# A minibinder against an Hsp90 activator homologue domain, edit by edit

The target was the Activator of Hsp90 ATPase homologue 1/2-like C-terminal domain-containing protein from Actinomycetes.

Target sequence: MNPTPTGRLSGNDLVLTRTFRAPIGAVWASITESDRTARWFGPWQGEAAPGGAIKVQMVLEQGEPWIDMVIAACEPPRRLVVSAGAGAESWHLELMLTETAGVTELRFIQHLTGTENVGEVGPGWEFYLDALVAARENRPAPVFDDYYPAQKSHFEAQR

Starting binder: SLEEKAERIIELVKEGLPIEELKREVEKVVKGLSKEERVEVLSYVGRHAEDLDLETFMQLKKILFGPDNNPKGFILYFMLKREARALRRR

The predicted pose of the binder on its target:
């Protein structure tokens, strides 16, 4: 079964969404607590506060490399802003949660600098957000080959 | 050395070989290397191969580690591209 991309370009933002039949606090724990992020992104360590530096081990990546990230904002249970890297290859990521009638929506936003290849970037985040969903449902992570290059044209068509 | 092997792979990528021929040639270069050594080779290629795109990087990863051993190379690719820019500024 081929996953259906959710991502859209809105101005200079790449925006992806997912919904969960779960309270906002449970989804917040899944994106902020190290033992939860370990299941879909990576465990992390460091200063868990705005302005703090953390290191994340990317356990789904070949070699499980550690990456440095900075927490730019953290407003539990609704908003997390993180950055990684510098210059043209940097990430500026914002995760927003809203709950309505027992359903929590996650909006994942990458604030683009303008140099990114969206056909490469978009499918990558679609994969990781589906890994989050799978982790919450105690299912195996998805397979990246189902996302890239299959979803490349979806993002390139939006320029 | 692992660097010499990685440089050989960079040359093979530049030749524009069909994927099955690239696979055979790369497999010869990395024969006998451990998984850890193959990670080092892949990382060197990602840092030093000019104009390497994600599709080619993922193909190399599959050759080195196989499809069933390949979670995602998305984050790794972008980390290596950042390092490549830093190396070229010297």
């Amino acid at each position: 079964m081929n996953p259906t991309p959710t991502g859209r370009l809105s101005g200079n933002d790449l925006v992806l969404t997912r919904t969960f039949r779960a309270p906002i606090g449970a989804v917040w724990a899944s994106i902020t607590e190290s033992d939860r992020t370990a299941r879909w992104f990576g465990p992390w360590q460091g200063e868990a506060a705005p302005g703090g530096a953390i290191k994340v081990q990317m356990v789904l990546e070949q070699g499980e490399p550690w990456i440095d990230m900075v927490i730019a904002a953290c407003e539990p249970p609704r908003r997390l802003v993180v950055s990684a890297g510098a210059g043209a290859e940097s990430w500026h990521l914002e995760l927003m949660l809203t709950e309505t009638a027992g359903v929590t929506e996650l909006r994942f936003i990458q604030h683009l600098t303008g140099t990114e290849n969206v056909g490469e970037v978009g499918p990558g985040w679609e994969f990781y957000l589906d890994a989050l969903v799978a982790a919450r449902e105690n299912r195996p992570a998805p397979v990246f080959d189902d996302y890239y290059p299959a979803q490349k044209s979806h993002f390139e068509a939006q320029r | 050395s692992l660097e010499e092997k990685a440089e050989r792979i960079i040359e093979l990528v530049k030749e524009g070989l069909p994927i099955e021929e690239l696979k055979r040639e790369v497999e010869k270069v990395v024969k006998g290397l451990s998984k850890e050594e193959r990670v080092e080779v892949l990382s060197y290629v990602g840092r030093h191969a000019e104009d390497l795109d994600l599709e080619t990087f993922m193909q190399l990863k599959k050759i080195l580690f196989g499809p069933d051993n390949n979670p995602k190379g998305f984050i790794l690719y972008f980390m290596l591209k950042r390092e490549a820019r830093a190396l070229r500024r010297r």

All structures and binding effects described here were predicted by computation, and none was measured.

## Step 1: F74K/R82Y

The predicted consequence of F74K/R82Y was a large loss of binding. Binder F74 had rested against target V121, G124, W125, Y128 and F144, and binder R82 against target G85 and E89. The variant could not be placed reliably. A lysine in that hydrophobic pocket was probably costly, although R82Y may have contributed.

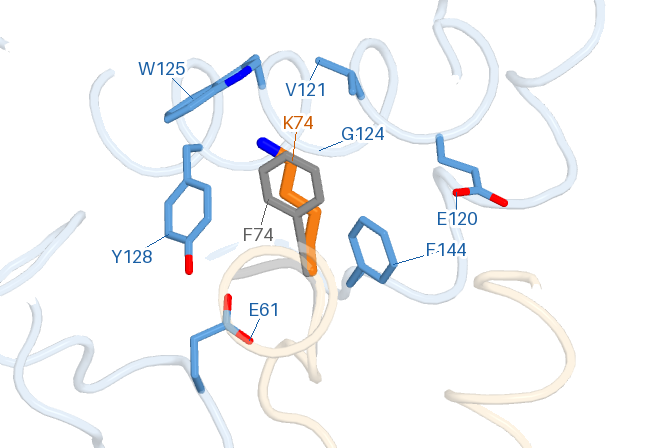
F74K beside target V121, W125, Y128 and F144, with the old side chain gray, the new one orange and target residues blue. Only one of the repeated predictions is pictured each time, with dashes for its possible hydrogen bonds; the text follows the consensus of the predictions, so the two can differ.

## Step 2: L54P/L76K

With L54P/L76K, modelled binding appeared greatly diminished relative to the starting design, which remained the template. Binder L54 had touched target E120 and Y148, and the backbones of L54 and L76 had hydrogen-bonded to target E120 and E61, respectively. No dependable pose emerged. Proline lacks an amide hydrogen and may have disturbed helix 4 or its bond to the target, but the two edits were not separated.

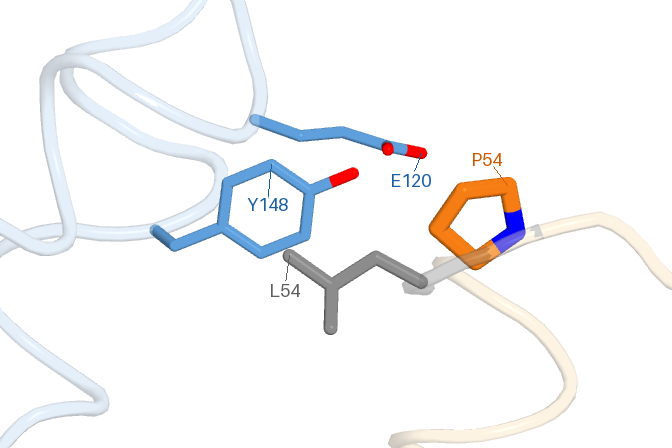
L54P laid onto the template's pose, with target E120 and Y148.

## Step 3: K62N/F74H

The K62N/F74H variant was expected to bind more weakly than the template. Binder K62 had formed a salt bridge with target D145, which neutral asparagine cannot reproduce, while histidine offered a more polar ring to the pocket F74 had filled. Either could have mattered, and the variant's placement was too uncertain to say more.

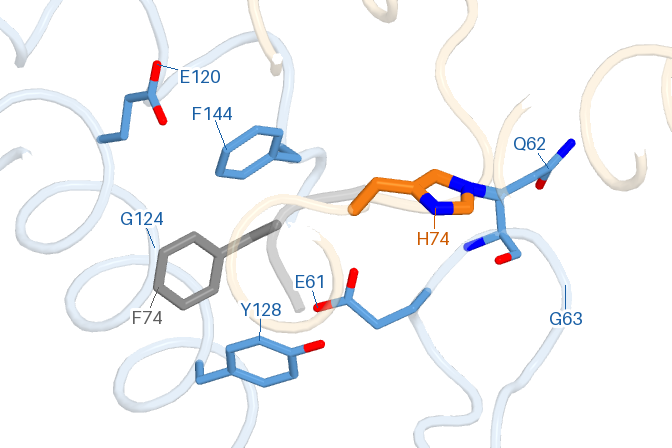
F74H with target E61, E120, G124, Y128 and F144.

## Step 4: K72S

With K72S introduced, predicted affinity rose sharply, and this variant became the template. In the binder loop before helix 5, serine kept lysine's main-chain hydrogen bond to target L60, added another to Q62, bonded to E61 and touched F144. Elsewhere, binder N69 gained a bond to target Q62, and binder M58 reached target D145 and Y148. The smaller side chain apparently let the loop seat more closely.

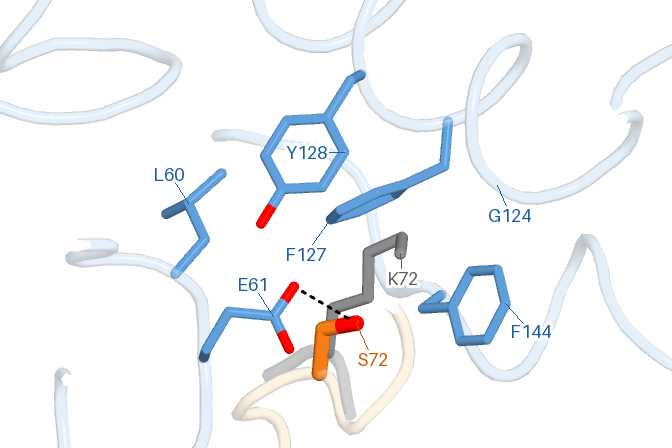
K72S with target L60, E61, F127 and F144.

## Step 5: F74W/I75F

The computed outcome for F74W/I75F was a wash, so the template stood. Tryptophan kept the contacts of binder F74 and added a hydrogen bond to the backbone of target E120. Phenylalanine at binder position 75 traded target Y128 for W125. This hydrophobic region seemed to accommodate larger rings without rewarding them.

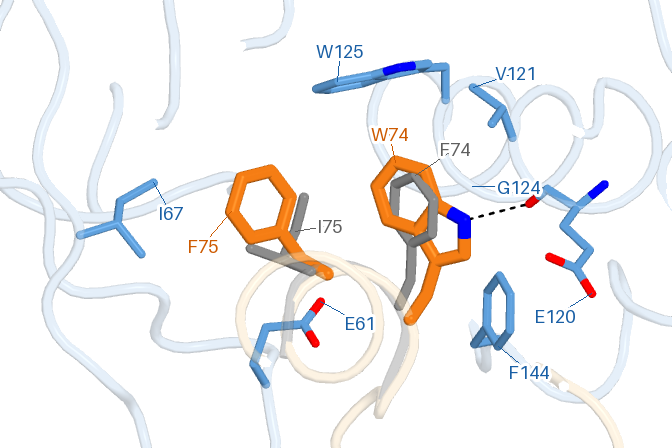
F74W/I75F with target E61, I67, E120, W125 and F144.

## Step 6: Y77H

Carrying Y77H, the binder was predicted to attach far less firmly. Tyrosine had only grazed target E120, whereas histidine met target P65, I67 and E61 in a shifted pose. Binder N69, P71 and S72 all lost contacts with target Q62. The tyrosine may therefore have helped maintain the binding geometry despite touching so little of the target.

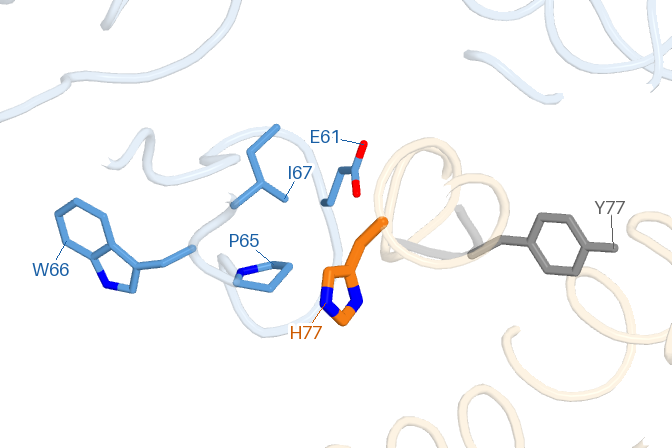
Y77H with target E61, P65, W66 and I67, the old binder laid onto the new pose.

## Step 7: L54F/F74I

For complex formation, L54F/F74I meant a predicted loss. Binder position 54 kept the same neighbours, but I74 touched only target E120, giving up the aromatic pocket and the backbone bond to E61. Binder S72 also lost its bond to target Q62. The contacts pointed to F74I as the likelier cause, without isolating it.

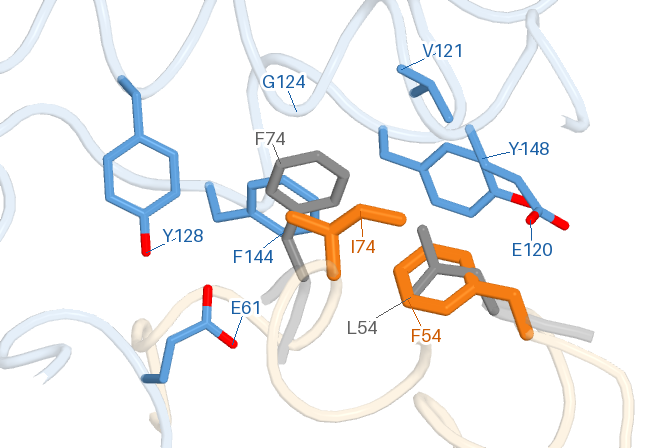
L54F/F74I with target E120, V121, Y128, F144 and Y148.

## Step 8: F78H/R82M

In the presence of F78H/R82M, modelled binding appeared enhanced, and both edits entered the template. Binder H78 stayed against target W91 and E120, giving up V121 but hydrogen-bonding to E120. Binder M82 exchanged arginine's bond to the target E89 backbone for packing along E89, S90 and W91. A polar ring suits a nearby carboxylate, and methionine suits an indole, so either edit could have helped.

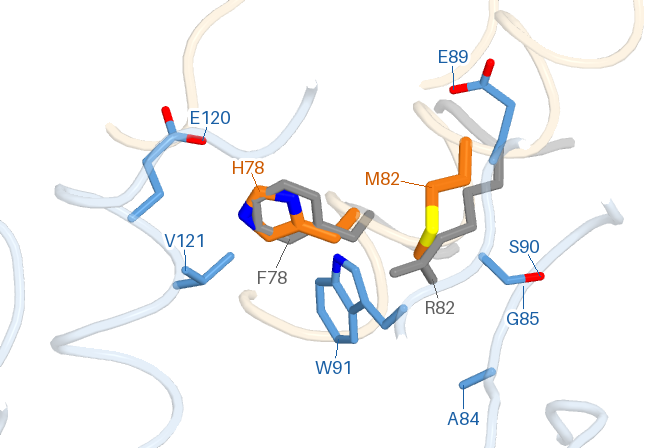
F78H/R82M with target E89, S90, W91, E120 and V121.

## Step 9: S72N/I75L

The S72N/I75L variant was expected to bind about as tightly as the template and was not kept. Asparagine preserved both main-chain bonds to target L60 and Q62, though not the hydrogen bond to E61. Leucine swapped target I67 for F41. Both replacements seemed close enough in size and character to do much the same job.

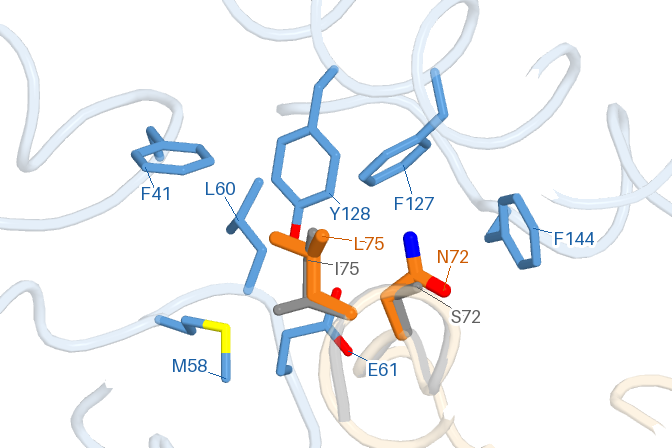
S72N/I75L with target F41, M58, L60, E61 and F127.

## Step 10: F74I/R89I

Computed affinity fell with F74I/R89I. Binder I74 kept its backbone bond to target E61 this time, but lost W91, V121, W125 and Y128, suggesting again that a short, branched side chain could not replace the ring. R89I also removed a salt bridge to target E89, so the cost may have been shared.

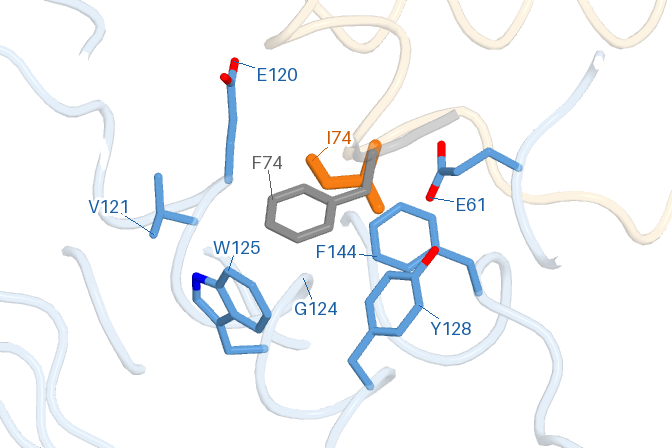
F74I with target E61, V121, W125, Y128 and F144.

## Step 11: F65Q/S72Y

Against the template, the predicted result of F65Q/S72Y was a large loss. Binder Q65 still touched target Q62, but Y72 lay against target F144 and D145, without serine's bonds to L60, E61 and Q62. Tyrosine was probably too bulky for the closely seated loop, although a contribution from F65Q could not be excluded.

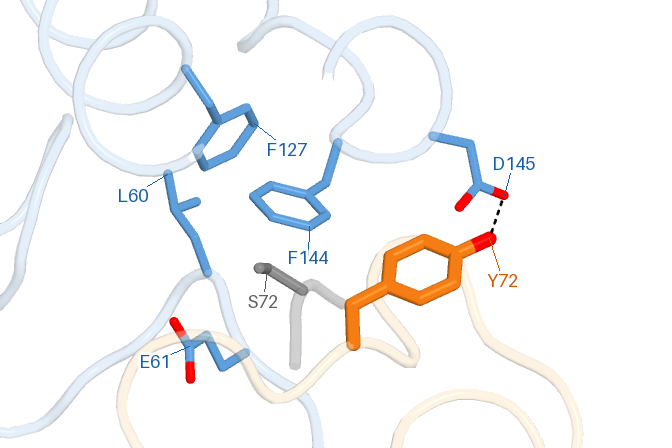
S72Y with target L60, E61, F127, F144 and D145.

## Step 12: F65S

With F65S alone, the binder was expected to hold the target less firmly. Phenylalanine had leaned on target Q62, which serine scarcely reached. A new hydrogen bond from binder N70 to target D145 apparently did not make up for the lost packing.

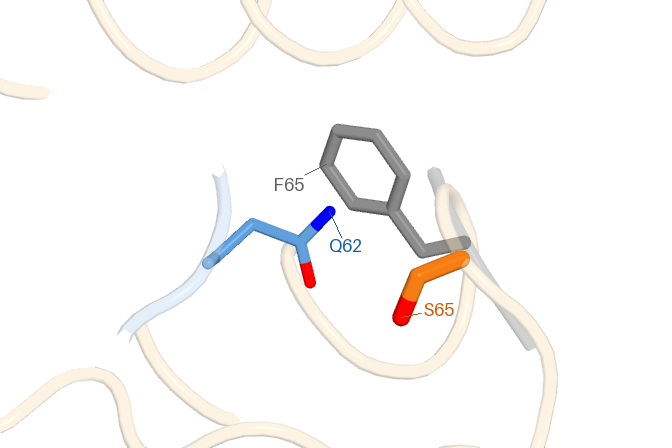
F65S beside target Q62.

## Step 13: P71Y/G73V

P71Y/G73V brought a predicted gain in binding, and the pair joined the template. Proline had touched target E61 and Q62. Tyrosine extended that surface to L60 and E64 and hydrogen-bonded to E64, while binder V73 made only glancing contacts. Binder K61 gained a salt bridge to target D145, and binder L54 lost its backbone bond to target E120. Tyrosine offered the more visible explanation, but valine might also have stiffened the loop.

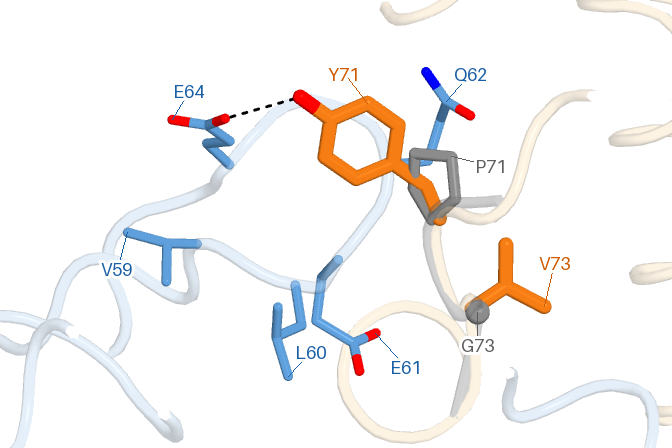
P71Y/G73V with target V59, L60, E61, Q62 and E64.

## Step 14: I75L

Modelled binding appeared essentially unaffected by I75L, and the template kept isoleucine. As in step 9, leucine reached target F41 instead of I67, retaining target M58, W91, W125, Y128 and the backbone bond to E61. Hydrophobic bulk seemed to matter more here than the position of the branch.

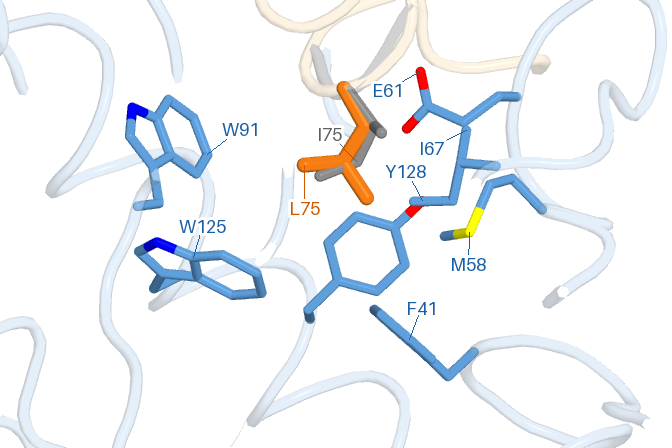
I75L with target F41, M58, I67, W91, W125 and Y128.

## Step 15: Y71K

The Y71K variant was predicted to bind about as tightly as the template, which stayed unchanged. Lysine lost tyrosine's packing against target L60, but formed a salt bridge with E64 and a hydrogen bond to the V59 backbone. An aromatic ring was thus apparently dispensable when another long side chain could reach target E64.

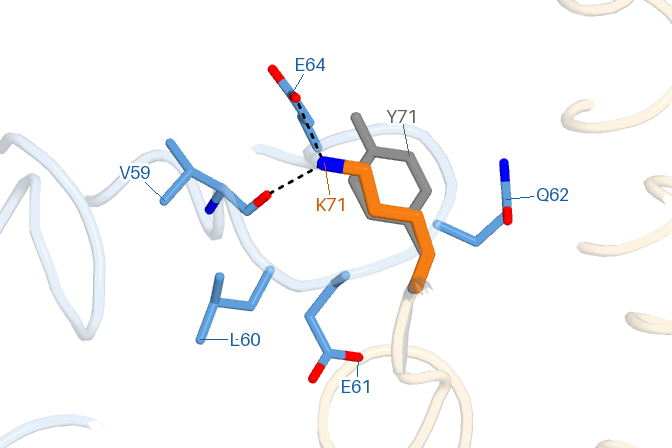
Y71K with target V59, L60, E61, Q62 and E64.

## Step 16: K61I/K62Q

Once K61I/K62Q was introduced, predicted affinity fell. Both binder lysines had formed salt bridges with target D145. Isoleucine kept only the packing against target Q62, and glutamine found no lasting partner. Removing both charges beside that aspartate was the likely cost, though their individual shares remained unknown.

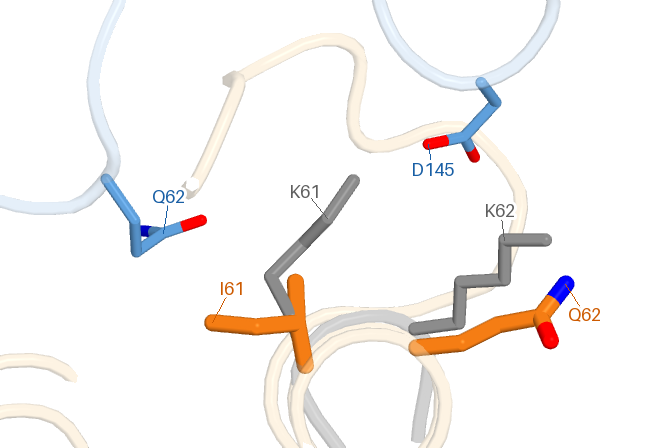
K61I/K62Q with target Q62 and D145.

## The best design and what this target wants

The best design of the series was the template from step 13. It carried P71Y/K72S/G73V/F78H/R82M and was predicted to bind far better than the start, with a confidently modelled interface.

Final sequence: SLEEKAERIIELVKEGLPIEELKREVEKVVKGLSKEERVEVLSYVGRHAEDLDLETFMQLKKILFGPDNNYSVFILYHMLKMEARALRRR

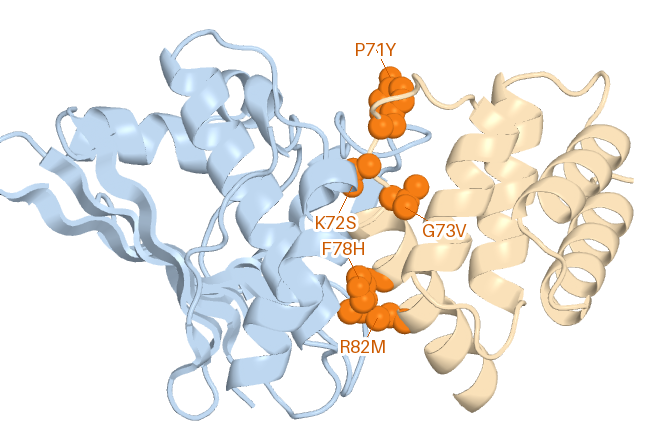
The whole final complex, with the target pale blue, the binder pale orange and side chains that differ from the start as orange spheres.

The predictions favored a hydrophobic anchor at the beginning of binder helix 5, facing target W91, W125, Y128 and F144. Binder position 74 did best with phenylalanine or tryptophan, while every variant with lysine, histidine or isoleucine there lost ground, always alongside a second edit. Position 75 accepted isoleucine, leucine or, together with W74, phenylalanine.

Along target L60 to E64, the models favored a small polar residue at binder position 72, serine or asparagine, that preserved the main-chain bonds. They also favored tyrosine or lysine at 71, both tested with valine at 73. Around this core, they preferred binder F65 against target Q62, lysines at binder positions 61 and 62 near target D145, and the binder pair H78 and M82 beside target W91. The changes they argued against were bulk at binder position 72, serine at 65, histidine in place of Y77 and, less certainly, proline at 54 or the loss of R89.